Side-chain substitutions in a minibinder against a RidA family protein

The target was a RidA family protein from Actinomycetes.

Target sequence: MTITHINASAGATLTPAVVVGDLVYTAGQVGIDPTTGATPDDFAAEVELALEALESVLADAGSDLSSIVKASCFVTDISLVPVFNEVYRARIPEPRPARSTIEARLVPPYRFEIEVVARVRTATERRP

Starting binder sequence: QKVKVGGAEISAEDYRKYSAKFYALAKADDEEGIAAGAREMKEELGMTDEQEAKLLAIVRILRRAVLQRLRRRQ

Backbone model:
Amino acid sequence: MTITHINASAGATLTPAVVVGDLVYTAGQVGIDPTTGATPDDFAAEVELALEALESVLADAGSDLSSIVKASCFVTDISLVPVFNEVYRARIPEPRPARSTIEARLVPPYRFEIEVVARVRTATERRP
Amino acid sequence: QKVKVGGAEISAEDYRKYSAKFYALAKADDEEGIAAGAREMKEELGMTDEQEAKLLAIVRILRRAVLQRLRRRQ
């Protein structure tokens, strides 16, 4: 069984994704403007950026949003979940993965974080 | 359910409509379409000039993120 560290860097506290066999384990993804490092004031935009970052990490590991099997989602306030769900449903295709969502204090200024377990795409799934 | 976009509160239905539109325009790298879409959204939903500007800034951030991901596939 092969363990592959995707985009590991010297001195980094974490690895963005680790592949074990055909499963991808991602680090938590947060909503950041990739140019400035800032998080948008609009919560929907923060979630959009987090999901875009997640898709990028999955792609580097040979996976995608349709290959997620489990999502672990964190919000700073449970009242944010309805908006999170609207953004999530727009980006995560059916059938959707198993999911847990909890309220937790996150590293400021983030209000949303997501980490997933996904499958590496098969040859059939890689065909657009 | 209401979603805050550019400082404006909009319906979940309008969010889904415009989110899909802007994502498609971002993937196509269609800046003119993005600017036109933001103007259309402002007019349809009664947004202020400030709200339109904030929406456009957010969409351009998302466009950059999408295009950076797609370029790494090439």

All structures and binding changes were computed predictions, and none was measured.

In step 1, for the binder carrying R69A, the predicted association with the target was strongly disfavored relative to the starting design, which remained the template, the best design so far. Binder Arg69, in helix 3, had lain against target Glu52, Glu55 and Ser56 and formed salt bridges with the glutamates. The alanine variant could not be placed reliably on the target. Pairing with this acidic patch probably outweighed any repulsion from nearby target Arg91.

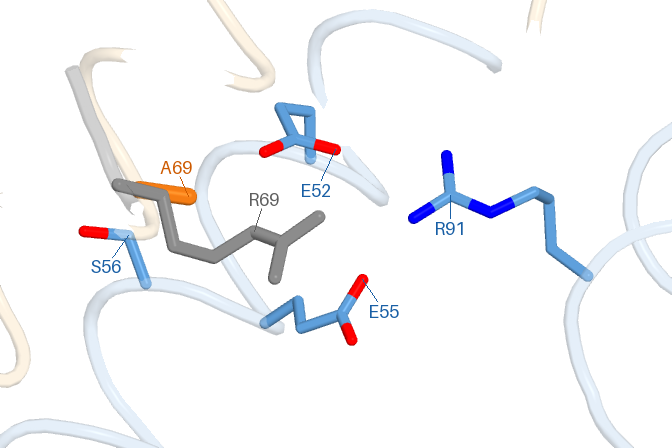
R69A overlaid on the template's pose, with the old side chain gray, the new one orange, and target Glu52, Glu55, Ser56 and Arg91 blue. Each close-up shows one of several predicted models, with close polar atoms joined by dashes; some don't hold up in repeat predictions, and the text doesn't count them.

Step 2 made mutant Y15H, and predicted binding was greatly diminished. Binder Tyr15, in helix 1, had hydrogen bonded to target Glu48 and rested against target Val87. The variant had no dependable bound structure, but histidine is shorter and more polar, and may have been unable to fill both roles. Tyrosine stayed.

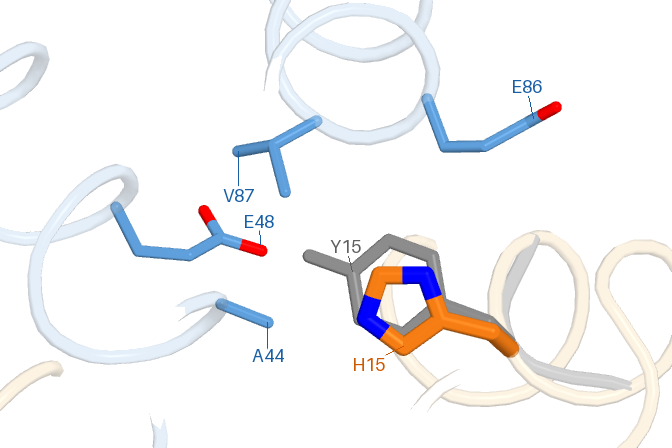
Y15H on the template's pose, with target Ala44, Glu48, Glu86 and Val87.

In step 3, I34L yielded a far looser predicted binder and was discarded. Binder Ile34, in helix 2, had no persistent contact with the target, and the variant's position was uncertain, so contacts did not explain the result. Moving the side chain's branch point may have disturbed the binder's own packing.

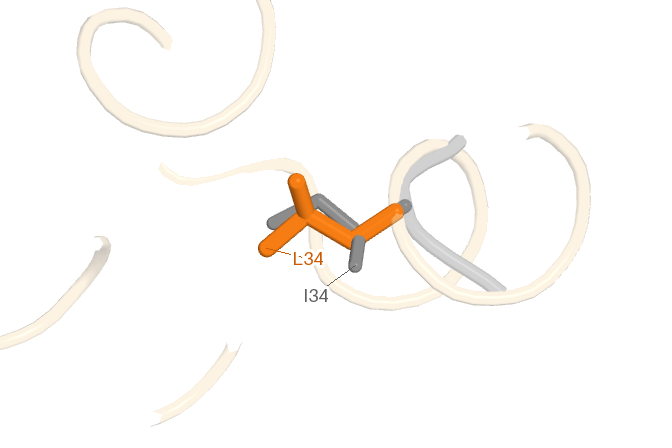
I34L on the template's pose, with no target residue near enough to draw.

In step 4, the modelled interaction of the V59L variant lost much of its strength against the template. Binder Val59 lay in helix 3 without consistently touching the target, and the larger leucine left the complex poorly defined. Again the contacts offered no explanation, and valine was kept.

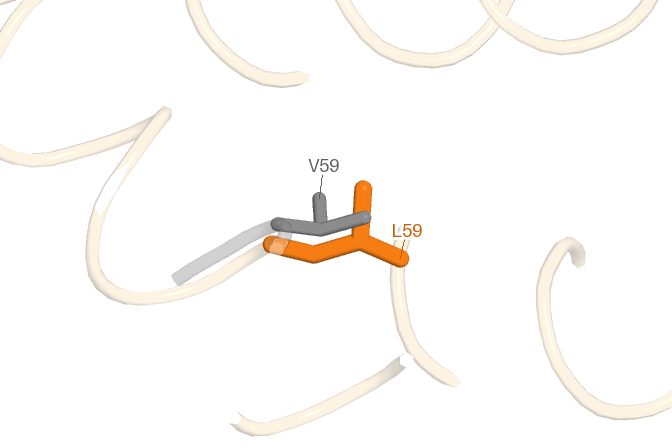
V59L on the template's pose, with no target residue within drawing range.

Introducing R72A in step 5 was predicted to lower binding sharply. Binder Arg72, late in helix 3, had made a hydrogen bond to target Ser56 and a salt bridge with target Asp60. Alanine can make neither, which plausibly explained why no convincing complex emerged. The template was unchanged.

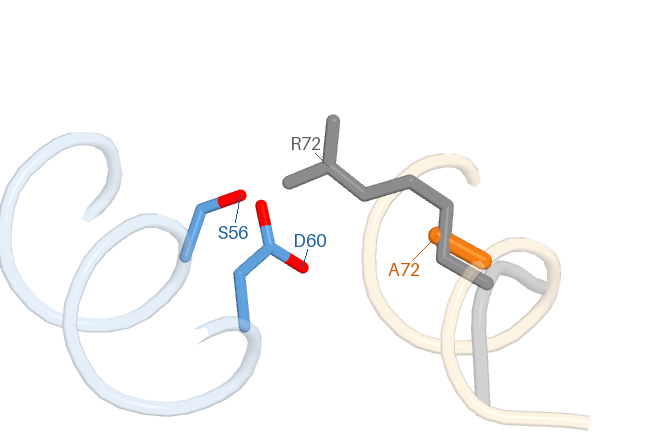
R72A on the template's pose, with target Ser56 and Asp60.

In step 6, L62A left the design a much weaker predicted binder and was dropped. Binder Leu62, in helix 3, had nestled against target Glu48 and Leu49, whereas the variant found no clear placement. A lone methyl group was probably too small to cover the target leucine and the nonpolar stem of the glutamate.

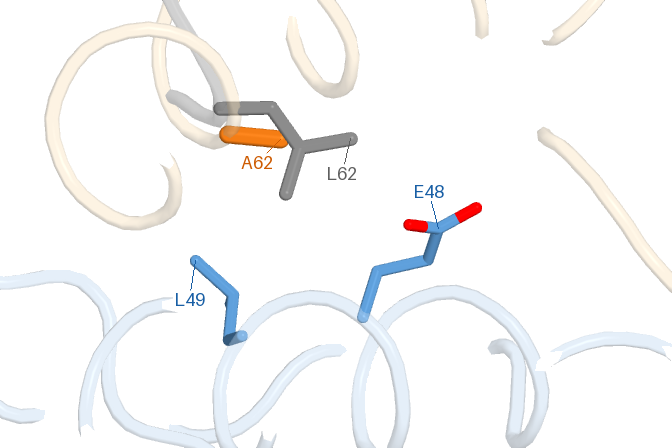
L62A on the template's pose, with target Glu48 and Leu49.

For the binder carrying I58L, in step 7, the computed association was heavily disfavored. Binder Ile58, in helix 3, had sat against target Asp42 and Ala45, and with leucine the binding arrangement became uncertain. Because these side chains match in size and are both nonpolar, the loss suggested a need for isoleucine's shape, which was retained.

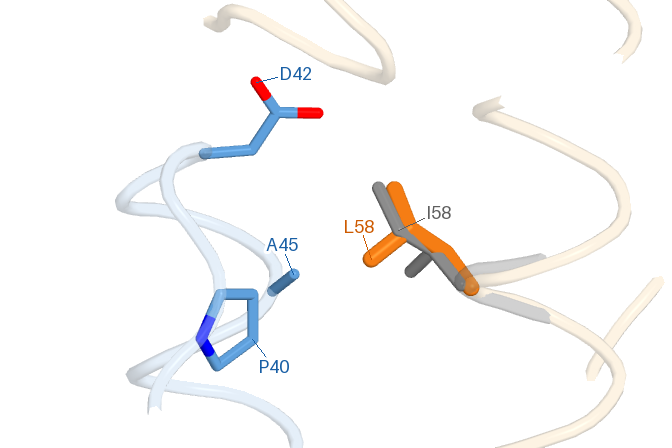
I58L on the template's pose, with target Pro40, Asp42 and Ala45.

Step 8 gave mutant S19A, whose predicted binding fell steeply. Binder Ser19, a turn beyond Tyr15 in helix 1, had also hydrogen bonded to target Glu48. The variant could not be positioned with confidence. Since the substitution removed only a hydroxyl, that group seemed a valuable partner for the carboxylate, and serine stayed.

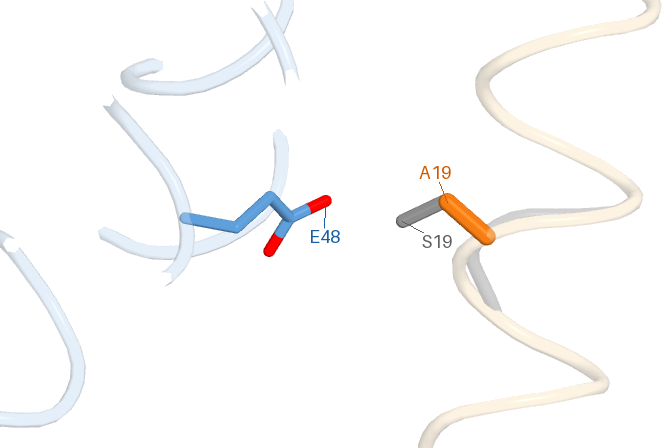
S19A on the template's pose, with target Glu48.

V3F, applied in step 9, yielded a much looser binder in the prediction and was set aside. Binder Val3, in strand 1, had only grazed target Ala44, Val83 and Glu86. Phenylalanine gave no trustworthy complex, perhaps because light contact did not mean there was room for a rigid ring.

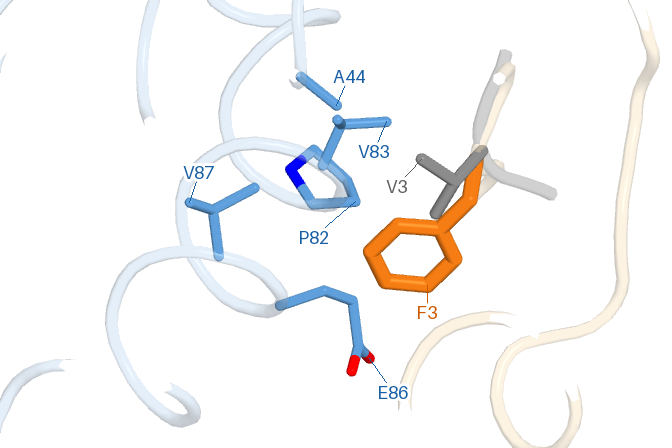
V3F on the template's pose, with target Ala44, Pro82, Val83, Glu86 and Val87.

In step 10, the modelled interaction of the L62I variant gained strength over the template. Binder Ile62 met target Glu48 and Leu49 from helix 3, just as leucine had, so no new partner accounted for the gain. Together with L62A, this suggested that the site needed nonpolar bulk and better suited a side chain branched close to the backbone. The variant became the template.

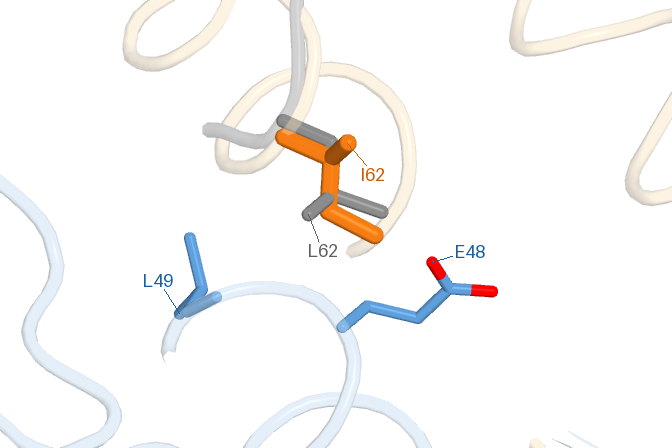
L62I with target Glu48 and Leu49.

Introducing G7D in step 11 lowered predicted binding greatly, so glycine was kept. Binder Gly7, in a loop, had brushed target Asp42, while aspartate made no lasting contact. Elsewhere, binder Gln1 lost its contact with target Pro82, and binder Arg73 its hydrogen bond to the backbone of target Ala59. Repulsion from target Asp42 or the loss of glycine's flexibility may have shifted the binder.

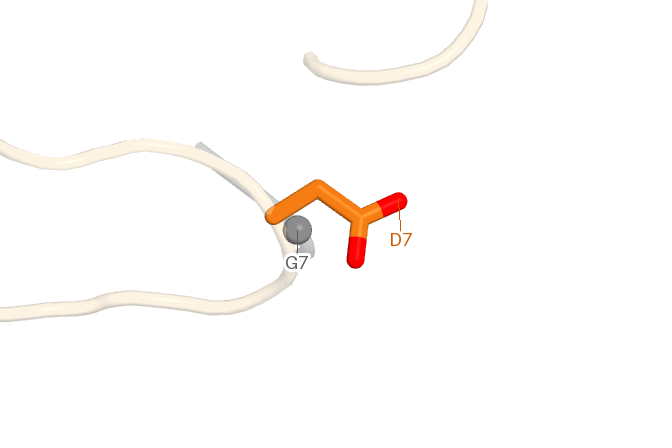
G7D, with no target residue close enough to show.

In step 12, R64H left the design a far weaker predicted binder and was not adopted. Binder Arg64, in helix 3, had formed a salt bridge with target Asp33 and a hydrogen bond to Thr35 in the same target loop. No reliable complex was obtained with histidine, which is shorter and mostly uncharged and probably could not maintain that pairing.

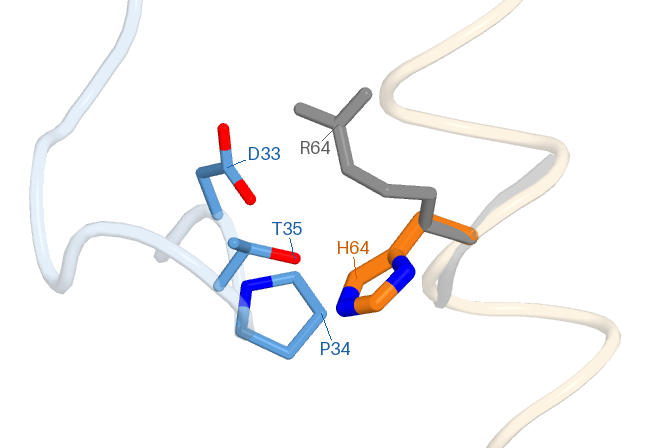
R64H on the template's pose, with target Asp33, Pro34 and Thr35.

For the binder carrying G6R, in step 13, the predicted association was favored over the template. Binder Gly6, in a loop, had offered a backbone hydrogen bond to target Asp42. Arginine kept it and added salt bridges with target Asp42 and Glu48, and this charge pairing was the likely source of the gain. Packing also developed between binder Val3 and target Val83, binder Val5 and target Ala44, and binder Tyr15 and target Glu86. The same contacts of binder Gln1 and Arg73 disappeared as with G7D, suggesting that they were dispensable. G6R joined L62I in the template.

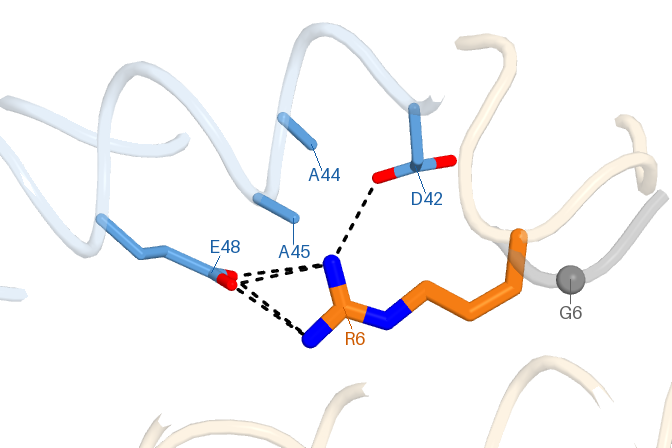
G6R with target Asp42, Ala44, Ala45 and Glu48.

Step 14 made mutant R6Y, and computed binding was diminished. Binder Tyr6 preserved the loop's backbone hydrogen bond to target Asp42, and the backbone of binder Gly7 now bonded there too. However, the salt bridges were gone, and binder Val3 came away from target Val83. This supported the inference that positive charge mattered here, and arginine stayed.

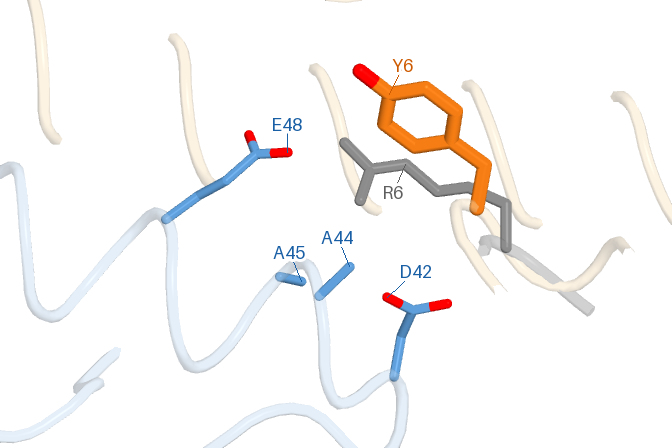
R6Y with target Asp42, Ala44, Ala45 and Glu48.

R16K, applied in step 15, yielded a far looser predicted binder and was rejected. Binder Arg16, in helix 1, had formed a salt bridge with target Glu86 while lying near target Arg89. Lysine lacked that bridge and lay near target Arg96 instead. Binder Arg69 also left the vicinity of target Arg91, and binder Arg73 approached target Arg121. These changes suggested that the binder had moved, and that charge alone could not replace arginine's reach and hydrogen bonding.

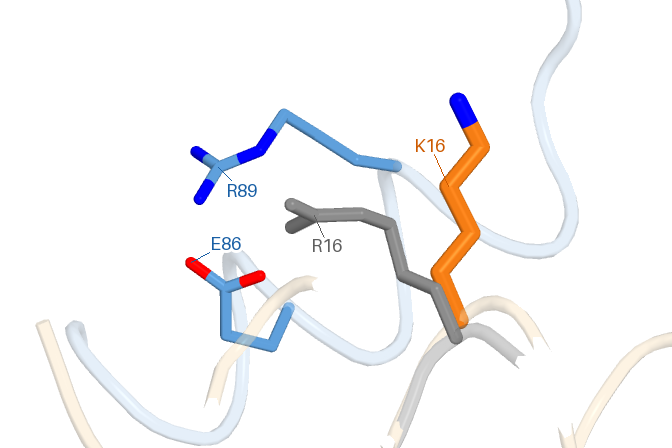
R16K with target Glu86 and Arg89.

In step 16, the interaction made by the V3I variant was predicted to gain strength. Binder Ile3, in strand 1, lay against target Val83 and Glu86, as valine had in the template. An extra carbon probably filled the space more snugly while preserving valine's branching, whereas phenylalanine, tried on the starting design, may have been too large. V3I was carried forward.

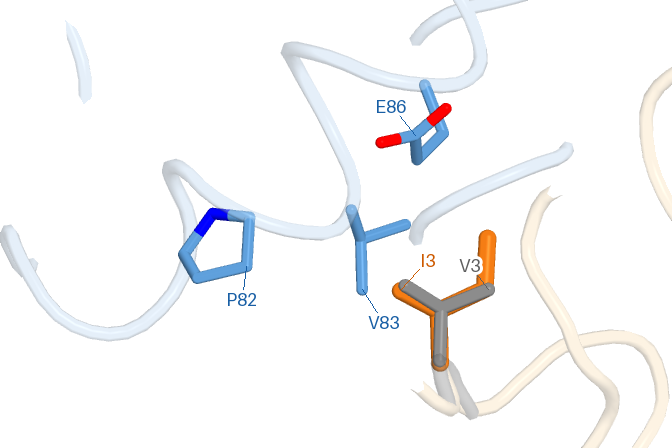
V3I with target Pro82, Val83 and Glu86.

Introducing I58W in step 17 lowered modelled binding severely. In helix 3, binder Trp58 kept isoleucine's contact with target Ala45 but exchanged target Asp42 for packing and a hydrogen bond with target Glu48. Meanwhile binder Ile62 parted from target Glu48, binder Ala65 from target Pro34, and binder Arg64 lost its hydrogen bond to target Thr35. The bulky ring seemingly displaced the rest of the helix, and isoleucine again stayed.

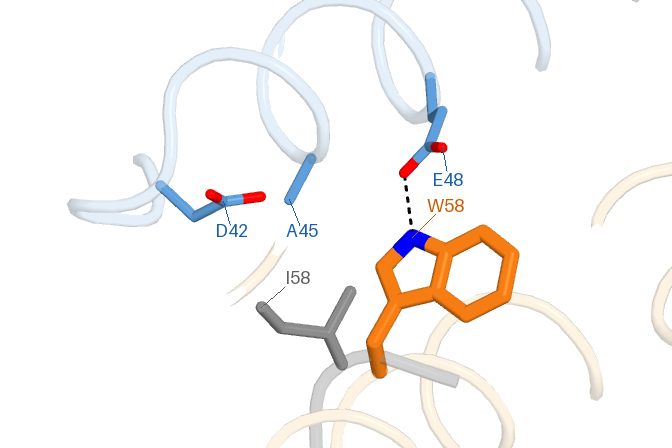
I58W with target Asp42, Ala45 and Glu48.

In step 18, R64E left the design a much weaker predicted binder and was discarded. Binder Glu64, in helix 3, touched target Pro34 and Thr35 but lacked arginine's salt bridge with target Asp33 and its hydrogen bond to Thr35. Binder Arg16 gained contact with target Ala90, while binder Ile3 and Val5 separated from target Val83 and Ala44, respectively, and binder Arg6 lost its backbone hydrogen bond to target Asp42. As with histidine, the likely problem was the missing positive partner for Asp33, here compounded by repulsion.

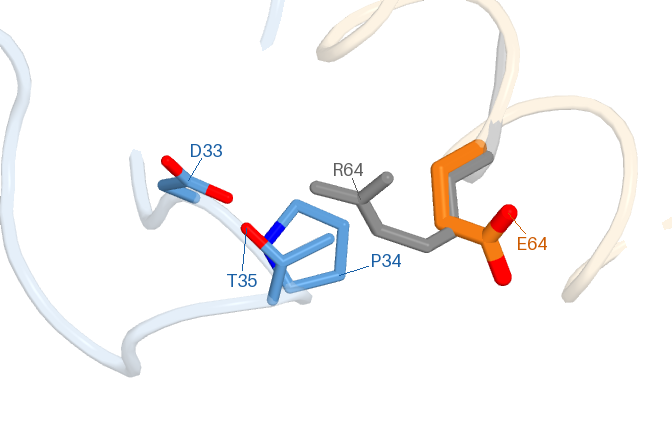
R64E with target Asp33, Pro34 and Thr35.

The best design overall came from step 16. It carried V3I, G6R and L62I, had a confidently modelled interface, and was predicted to bind far better than the starting design.

Final binder sequence: QKIKVRGAEISAEDYRKYSAKFYALAKADDEEGIAAGAREMKEELGMTDEQEAKLLAIVRIIRRAVLQRLRRRQ

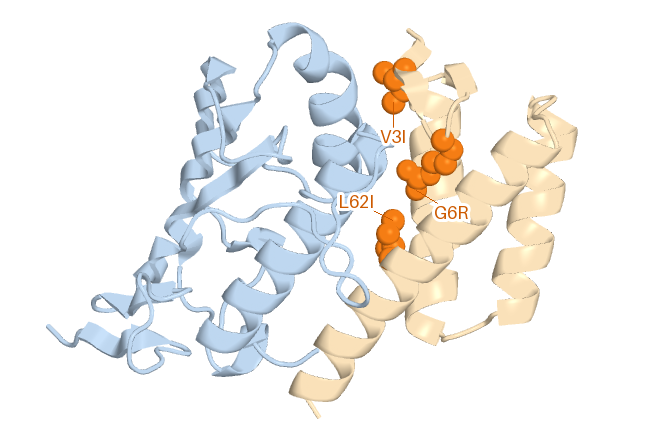
The final complex, with the target pale blue, the binder pale orange, and the side chains changed by V3I, G6R and L62I as orange spheres.

The predictions favored a binder that met this acidic surface with arginines: binder Arg6 for target Asp42 and Glu48, Arg64 for target Asp33, Arg69 for target Glu52 and Glu55, and Arg72 for target Asp60. They also favored the hydroxyl-bearing binder residues Tyr15 and Ser19 near target Glu48, and arginine over lysine at binder position 16, although Ser19 and Arg16 were not among the final design's contacts.

For packing, the predictions favored isoleucine at binder position 3 against target Val83 and Glu86, at 58 against target Asp42 and Ala45, and at 62 against target Glu48 and Leu49. Binder Val5, Ala12, Tyr23, Ile61, Ala65, Val66 and Arg73 completed the interface but were never varied.

The binder substitutions to avoid, by these predictions, were acidic residues at 7 and 64, aromatic rings at 3, 6 and 58, histidine at 15 and 64, and alanine at 19, 62, 69 and 72. Even leucine at 34, 58 or 59 was strongly disfavored, so the preferred side chains appeared to need a particular shape as well as suitable chemistry.